# Fitting a helical minibinder to a DUF4303 protein

A tyrosine sits in a loop of our target, its broad aromatic ring surrounded by acidic neighbors. The target is a DUF4303 domain-containing protein from Gimesia, and the sequence may cover just one domain of it.

Target sequence: MKEQHVIDYNSYYQRLLSGVRATWNDLRKSRPEESVYLFGLSTDSDTVVLSLFANTEEQFALENDSPEYPIEKWYVNEESELHRIGRAHMDDLEDEINRYVFEPESDDAFDDRKARLMQMFERVFVELDSEGLFGEGEMRHKVMLMLEIVDAGDEEWDSMIEVLKRINPPESVKEYLQLLEAMRESDD

The starting binder has 68 residues and two helices: MKLPRAVVERLYEKYSRAMERQRERFRRDLEEYRRTGDEELLRRAIRELRFFESRNGRPLRLLRRLLR

Structure prediction before any mutation:
Amino acid sequence: MKEQHVIDYNSYYQRLLSGVRATWNDLRKSRPEESVYLFGLSTDSDTVVLSLFANTEEQFALENDSPEYPIEKWYVNEESELHRIGRAHMDDLEDEINRYVFEPESDDAFDDRKARLMQMFERVFVELDSEGLFGEGEMRHKVMLMLEIVDAGDEEWDSMIEVLKRINPPESVKEYLQLLEAMRESDD
Amino acid sequence: MKLPRAVVERLYEKYSRAMERQRERFRRDLEEYRRTGDEELLRRAIRELRFFESRNGRPLRLLRRLLR
């Protein structure tokens, strides 16, 4: 008999979908007059963090120290209320993942768990977008959805850029991708 | 992209302060762990420190290169 929890991926996906949807709806209720341009999920290379985040044009304008040089547009300030949102919906899901972190895990089991979770994270955004949650037409173009691995190496970074392109219309990601091209310098 | 040096210095200072605030949160969590023995609190605090240091560190590394 195993002494450790095993993720029920079918149930987990449904709970994740519900939690992300609820987080967006709470954001829209709390900021009904603001223009959300960024909504995303940050995790790490071990996939043990579920950090939803967002930004609005209004919040960015208040916090941007250099409005002529909007390099910060795609990084939400840690002191912002939008830096980490939806904890009431996400913390149990994160805790469930973390039951595996303190147990021996073969490289194959780790790779399988990570692949399944990352696929689920992408599918959540695709499914919610198909429901029209993030708007339609021109309104959808104003929202960039993002899946981020904060400590990604070069290969993982390239993979996340491909995810970004898969979950968004080109119009939503154009400004961000242009910034990335202009900067080209990789993190160490 | 070409940024004036004064802008780069202001942004570097901003993200450096964010990094220091995250370390201070961890110190508070460590004190709470010492008082309570709450292993789950410690595990979460370590996880959050690593995550948010990585997240804040990305813009800092870019900005540091621009200052050299």
């Amino acid at each position: 008999m195993k002494e450790q929890h095993v993720i029920d991926y079918n149930s987990y996906y449904q709970r994740l979908l519900s939690g992300v949807r609820a987080t967006w709806n709470d954001l829209r209720k709390s900021r009904p007059e603001e223009s959300v341009y960024l909504f995303g999920l940050s995790t790490d290379s071990d996939t043990v963090v579920l950090s939803l985040f967002a930004n609005t044009e209004e919040q960015f304008a208040l916090e941007n120290d250099s409005p002529e040089y909007p390099i910060e547009k795609w990084y939400v300030n840690e002191e912002s209320e939008l830096h980490r949102i939806g904890r009431a919906h996400m913390d149990d899901l994160e805790d469930e993942i973390n039951r595996y972190v303190f147990e021996p895990e073969s490289d194959d089991a780790f790779d399988d768990r990570k692949a399944r979770l990352m696929q689920m994270f992408e599918r959540v955004f695709v499914e919610l977008d198909s429901e029209g949650l993030f708007g339609e037409g021109e309104m959808r173009h104003k929202v960039m959805l993002m899946l981020e691995i904060v400590d990604a190496g070069d290969e993982e970074w390239d993979s996340m850029i491909e995810v970004l392109k898969r979950i968004n219309p080109p119009e939503s990601v154009k400004e961000y991708l242009q910034l990335l091209e202009a900067m080209r310098e990789s993190d160490d | 992209m070409k940024l004036p040096r004064a802008v780069v210095e202001r942004l570097y200072e901003k993200y450096s302060r964010a990094m220091e605030r995250q370390r201070e949160r961890f110190r508070r969590d460590l004190e709470e762990y010492r008082r309570t023995g709450d292993e789950e609190l410690l595990r979460r605090a370590i996880r959050e420190l690593r995550f948010f240091e990585s997240r804040n560190g990305r813009p800092l590394r870019l900005l540091r290169r621009l200052l050299r």

That tyrosine is the target's Tyr75. Every structure here is predicted, and every verdict on binding is computed from those structures rather than measured. Each variant is made from, and compared with, the current lead, meaning the best design so far. Mutations are always in the binder.

## 1. F51H

Phe51, on the binder's second helix, nestles among the target's Ser42, Thr43, Val49, Ser51 and Val150. With histidine there, the variant ranks worse.

The prediction finds no reliable placement for it. A smaller, more polar ring probably suits this partly hydrophobic pocket less well.

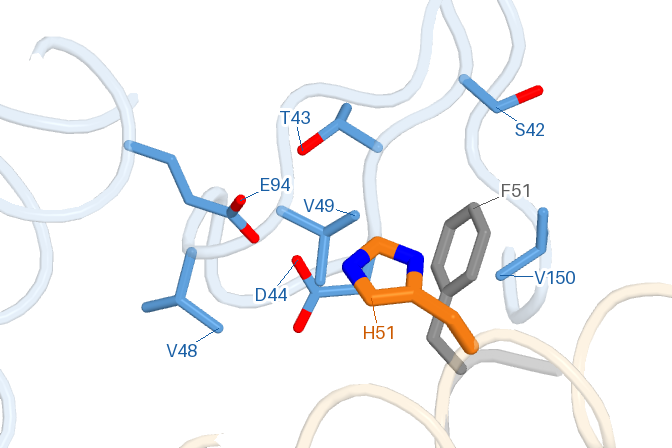
F51H laid onto the earlier design's pose near target Ser42, Val49 and Val150, with the old side chain gray, the new one orange and target residues blue. Each close-up shows one of several predicted models, with close polar atoms joined by dashes; a bond that most other predictions lack is treated as absent in the text.

## 2. R21K and R25K

On the binder's first helix, Arg21 forms a salt bridge with target Glu79, and Arg25 forms one with Glu78. Shortening both to lysine leaves the ranking about level, so the arginines stay.

Lys21 only grazes Glu79, and Lys25 has no lasting partner. Neither bridge seems essential.

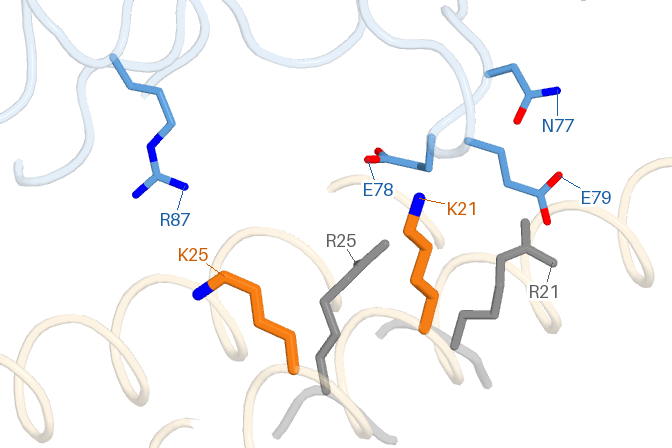
R21K and R25K near target Glu78 and Glu79.

## 3. K14L, R44L and E48L

Binder Lys14 pairs with the target's Asp65 and Glu72 and hydrogen-bonds to the Glu63 backbone. Binder Arg44 bridges to target Asp95, while binder Glu48 engages target Arg84 and Arg87. The triple-leucine variant is a far poorer predicted binder.

Its position on the target becomes uncertain. Leucine cannot replace these charge pairs, which likely explains the drop, though we cannot divide the blame.

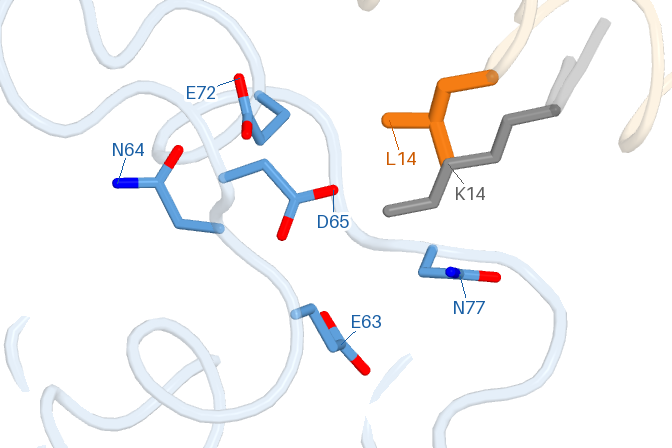
K14L near target Glu63, Asp65 and Glu72.

## 4. E13R, S54A and P59M

In the binder, Glu13 has no regular target contact, Ser54 touches target Val150, and Pro59 rests against target Tyr75. This variant ranks far better and becomes the current lead.

Arg13 also stays clear of the target, Ala54 meets both Val150 and Asp151, and Met59 lies against Tyr75. Alanine and methionine favor helices more than serine and proline do, and the extra positive charge may suit an acidic target. Any of these could contribute.

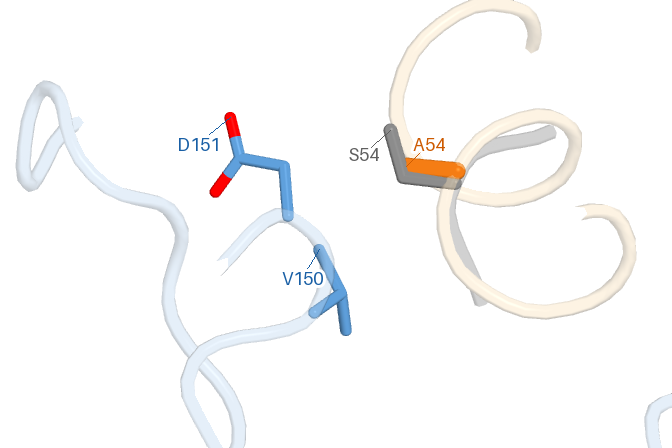
S54A beside target Val150 and Asp151.

## 5. K14G, R47K and F52V

Binder Lys14 still holds its acidic partners. Binder Arg47 lies over the target's Val48 and Val49 and bonds with Glu94 and Asn98, while binder Phe52 contacts target Glu78, His83 and Arg84. In silico, the variant underperforms by a wide margin.

Gly14 loses its hold on the target. Lys47 keeps only Val49 and Glu94, and Val52 just brushes Glu78. All three shorter residues give up contacts, so the cost may be shared.

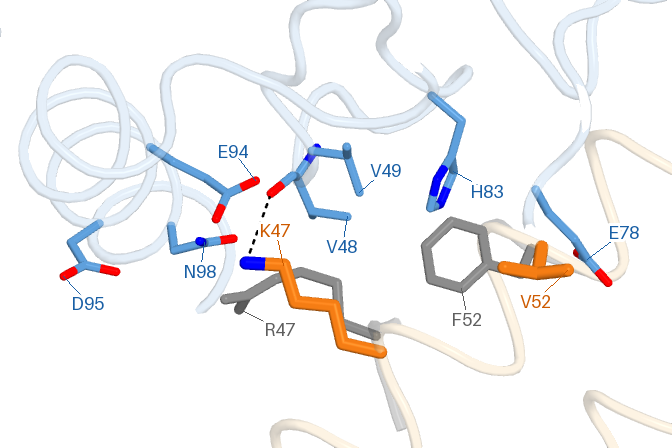
R47K and F52V near target Val49, Glu78, His83, Glu94 and Asn98.

## 6. P4F and R25Q

Pro4, in the binder's opening loop, touches target Tyr69, and binder Arg25 has no stable partner in the current lead. The pair of mutations ranks worse.

Phe4 still meets Tyr69, and Gln25 stays unengaged. Elsewhere, binder Met1 loses a backbone hydrogen bond to target Ala182. Proline's stiffness may help position this loop, but the contacts give no clear explanation.

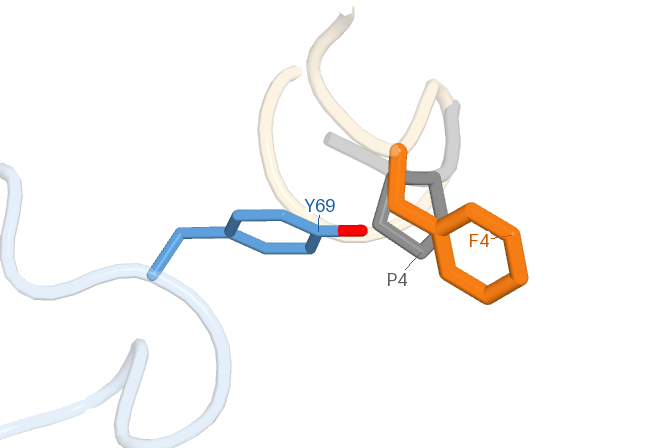
P4F beside target Tyr69.

## 7. K14E

This mutation reverses the charge of binder Lys14, which sits by the target's Glu63, Asp65 and Glu72. The result is a much poorer predicted binder.

No dependable binding arrangement emerges, plausibly because glutamate repels this acidic cluster. As a lone mutation, it also suggests that losing Lys14 contributed to the setbacks with leucine and glycine.

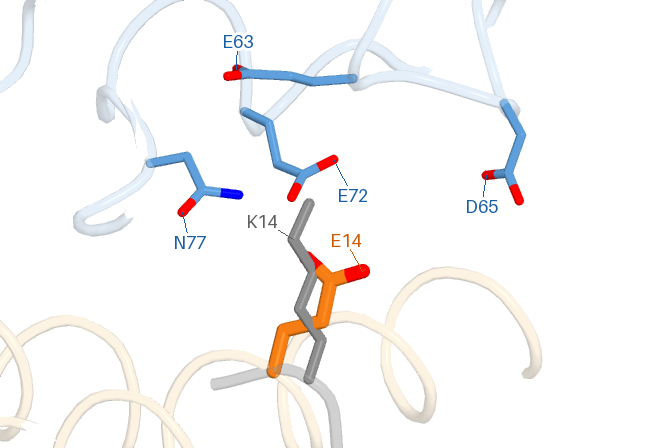
K14E near target Glu63, Asp65 and Glu72.

## 8. A18L

Ala18, on the binder's first helix, touches target Glu79. The leucine variant outperforms the current lead in silico and takes its place.

Leu18 spreads across the target's Asn77, Glu78 and Glu79, and binder Tyr15 gains a hydrogen bond to Asn77. The larger side chain probably fills spare room against this loop, since even polar residues have carbon stems for a leucine to lean on.

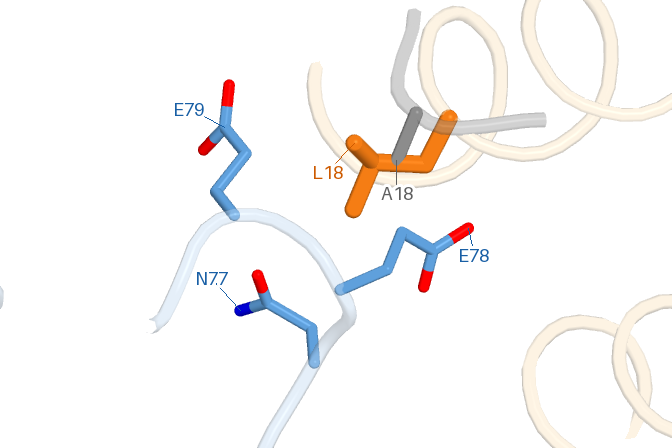
A18L against target Asn77, Glu78 and Glu79.

## 9. R55K

Binder Arg55 forms a salt bridge with target Glu148, touches Val150, and hydrogen-bonds to Ser42 and the Val76 backbone. Lysine ranks about the same and is not adopted.

It keeps Glu148 and Val150 and trades the other bonds for contact with target Tyr75. A long, positive side chain may be enough here.

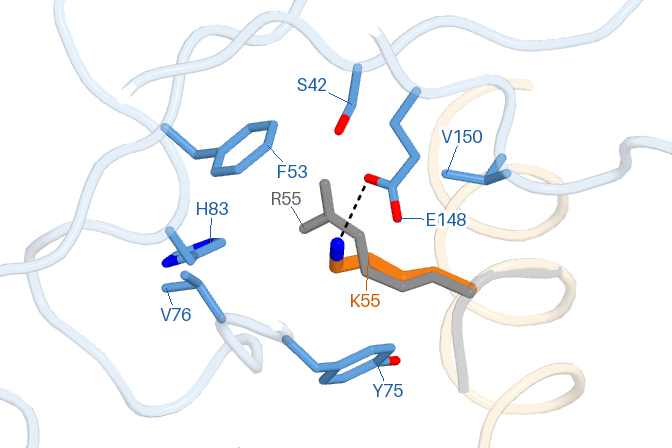
R55K among target Ser42, Tyr75, Val76, Glu148 and Val150.

## 10. M59L

Binder Met59 lies against the target's Tyr75. Swapping it for leucine makes the design rank far worse.

Leu59 still touches that ring, so the contacts do not explain so large a drop. Perhaps flexible, unbranched methionine molds to the tyrosine in a way neither leucine nor the original proline can.

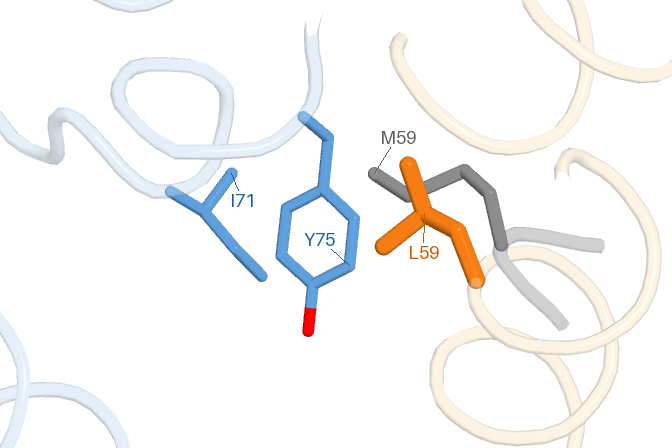
M59L near target Ile71 and Tyr75.

## 11. F52Y and N56L

Binder Phe52 contacts the target's Glu78 and His83, and binder Asn56 hydrogen-bonds to Glu78. Together, the mutations give a better predicted binder, which becomes the current lead.

Tyr52 preserves both contacts and adds a hydrogen bond to His83. Leu56 rests against Glu78 instead of bonding to it. The added hydroxyl may help, as may the helix-friendly leucine, but neither is tested alone.

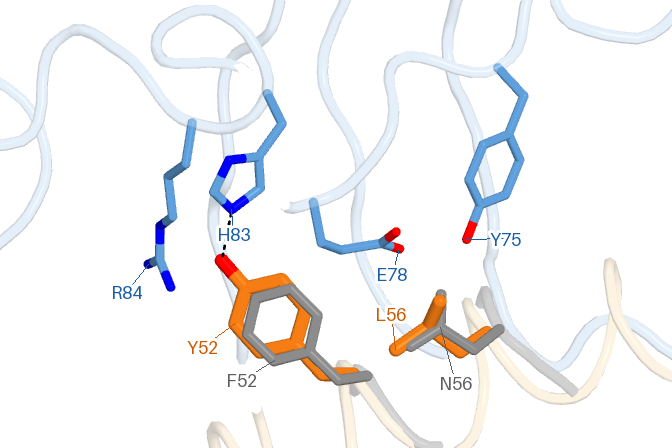
F52Y and N56L near target Glu78 and His83.

## 12. F51Y

Binder Phe51 still occupies the pocket between the target's Ser42, Val49 and Val150. Adding a hydroxyl to its ring barely moves the ranking, and phenylalanine stays.

Tyr51 hydrogen-bonds to Ser42 and keeps both valines, but loses the target's Thr43 and Ser51. Given the histidine result, the six-membered ring seems to matter more than a polar group.

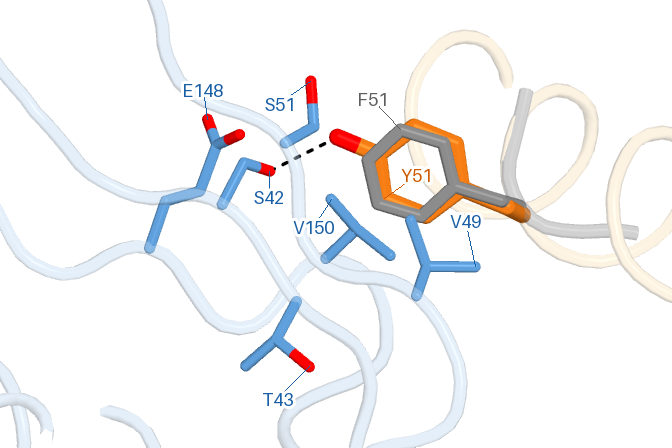
F51Y among target Ser42, Val49 and Val150.

## 13. M1L and F51Y

The same pocket mutation is now paired with a change to binder Met1, which touches target Leu179. The variant is on a par with the current lead and is set aside.

Leu1 shifts to the target's Ala182 and makes a backbone hydrogen bond to Ser186, while Tyr51 again bonds to Ser42. The binder's tip appears able to exchange contacts at little cost.

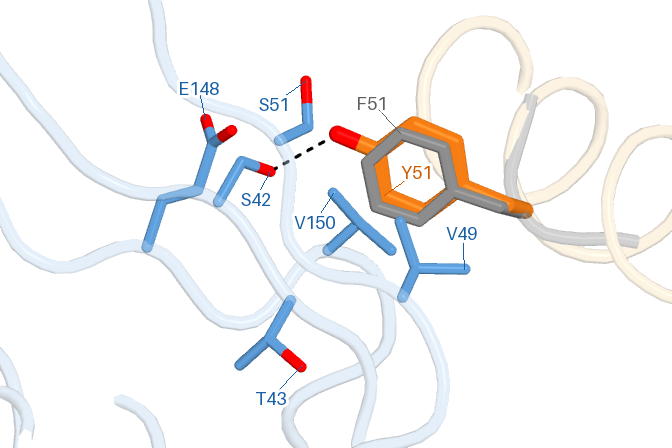
F51Y near target Ser42, Thr43, Val49 and Val150.

## 14. M19R and R55K

Binder Met19 makes no consistent target contact. Binder Arg55 now pairs with the target's Glu78 and Glu148 and also engages Tyr75, Val76 and Val150. In silico, the variant holds even, leaving the current lead in place.

Arg19 finds no partner, and Lys55 keeps everything but Glu148. Added positive charge apparently does little at position 19.

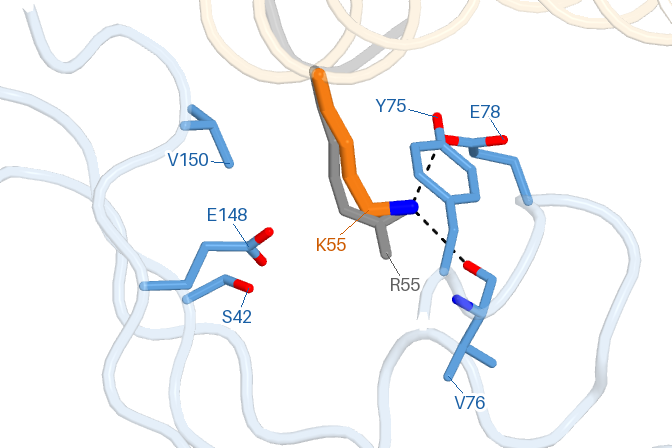
R55K near target Tyr75, Glu78 and Glu148.

## 15. R55K

Here binder Arg55, with its bridges to target Glu78 and Glu148, is the only residue changed. The variant again ranks about the same, and arginine remains.

Lys55 retains the Glu78 bridge but not the one to Glu148. Across the lysine variants, either acidic partner seems to suffice.

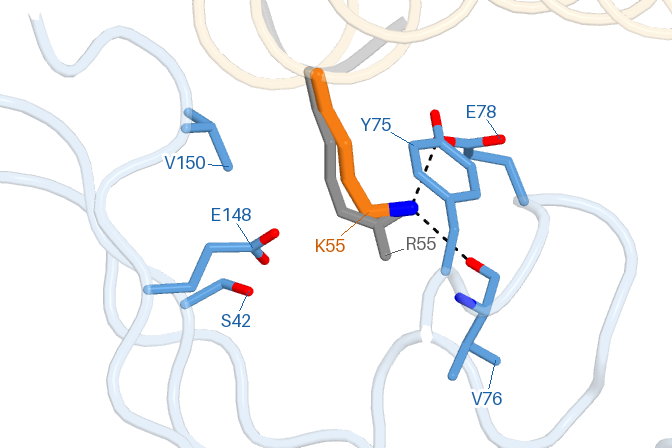
R55K among target Tyr75, Val76, Glu78 and Glu148.

## 16. R21K

Binder Arg21 forms a salt bridge with target Glu79. With lysine, the design is neither a better nor a poorer predicted binder, so the current lead stands.

Lys21 makes the same bridge, suggesting that either basic residue serves.

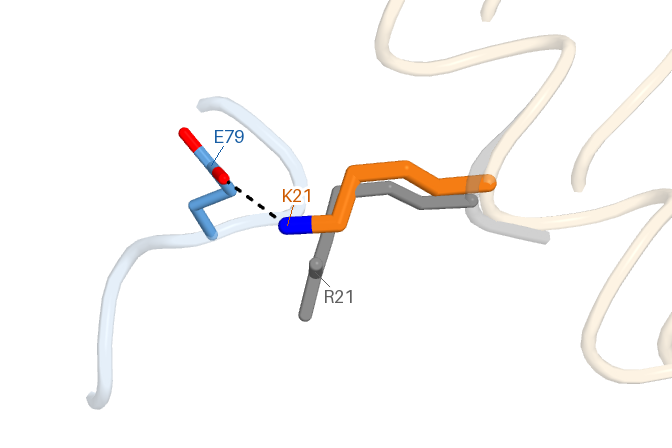
R21K beside target Glu79.

## What this target wants

The best design is variant 11. It carries E13R, A18L, F52Y, S54A, N56L and P59M, ranks far better than the start, and has a confidently predicted interface.

Final sequence: MKLPRAVVERLYRKYSRLMERQRERFRRDLEEYRRTGDEELLRRAIRELRFYEARLGRMLRLLRRLLR

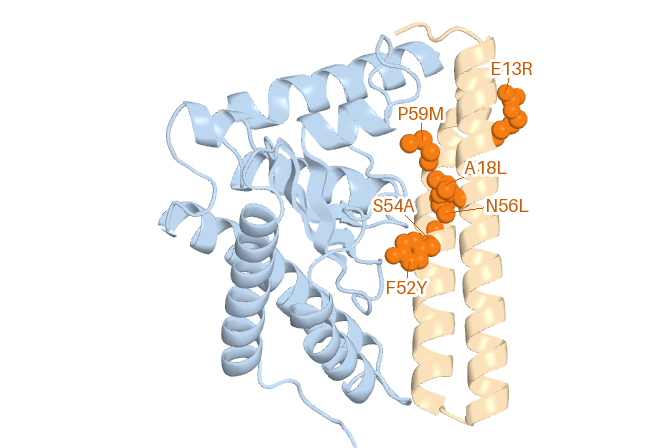
The final complex, with the target pale blue, the binder pale orange and side chains that differ from the start as orange spheres.

The predictions favor a binder that combines close-fitting hydrophobic side chains with well-placed charges. The clearest preferences are lysine at binder position 14, facing target Asp65 and Glu72; methionine at 59, against target Tyr75; phenylalanine or tyrosine at 51, between target Val49 and Val150; and leucine at 18, over the target's Asn77 to Glu79 loop. Positions 21 and 55 accept either arginine or lysine.

The binder's Arg13, Tyr52, Ala54 and Leu56 belong to favored combinations, though their separate contributions are unknown. Its Arg44, Arg47 and Glu48 pair with charges on a target helix and look worth keeping, but they too were changed only in groups.

The predictions argue against glutamate at 14, histidine at 51 and leucine at 59, and against trimming or neutralizing several interface side chains at once.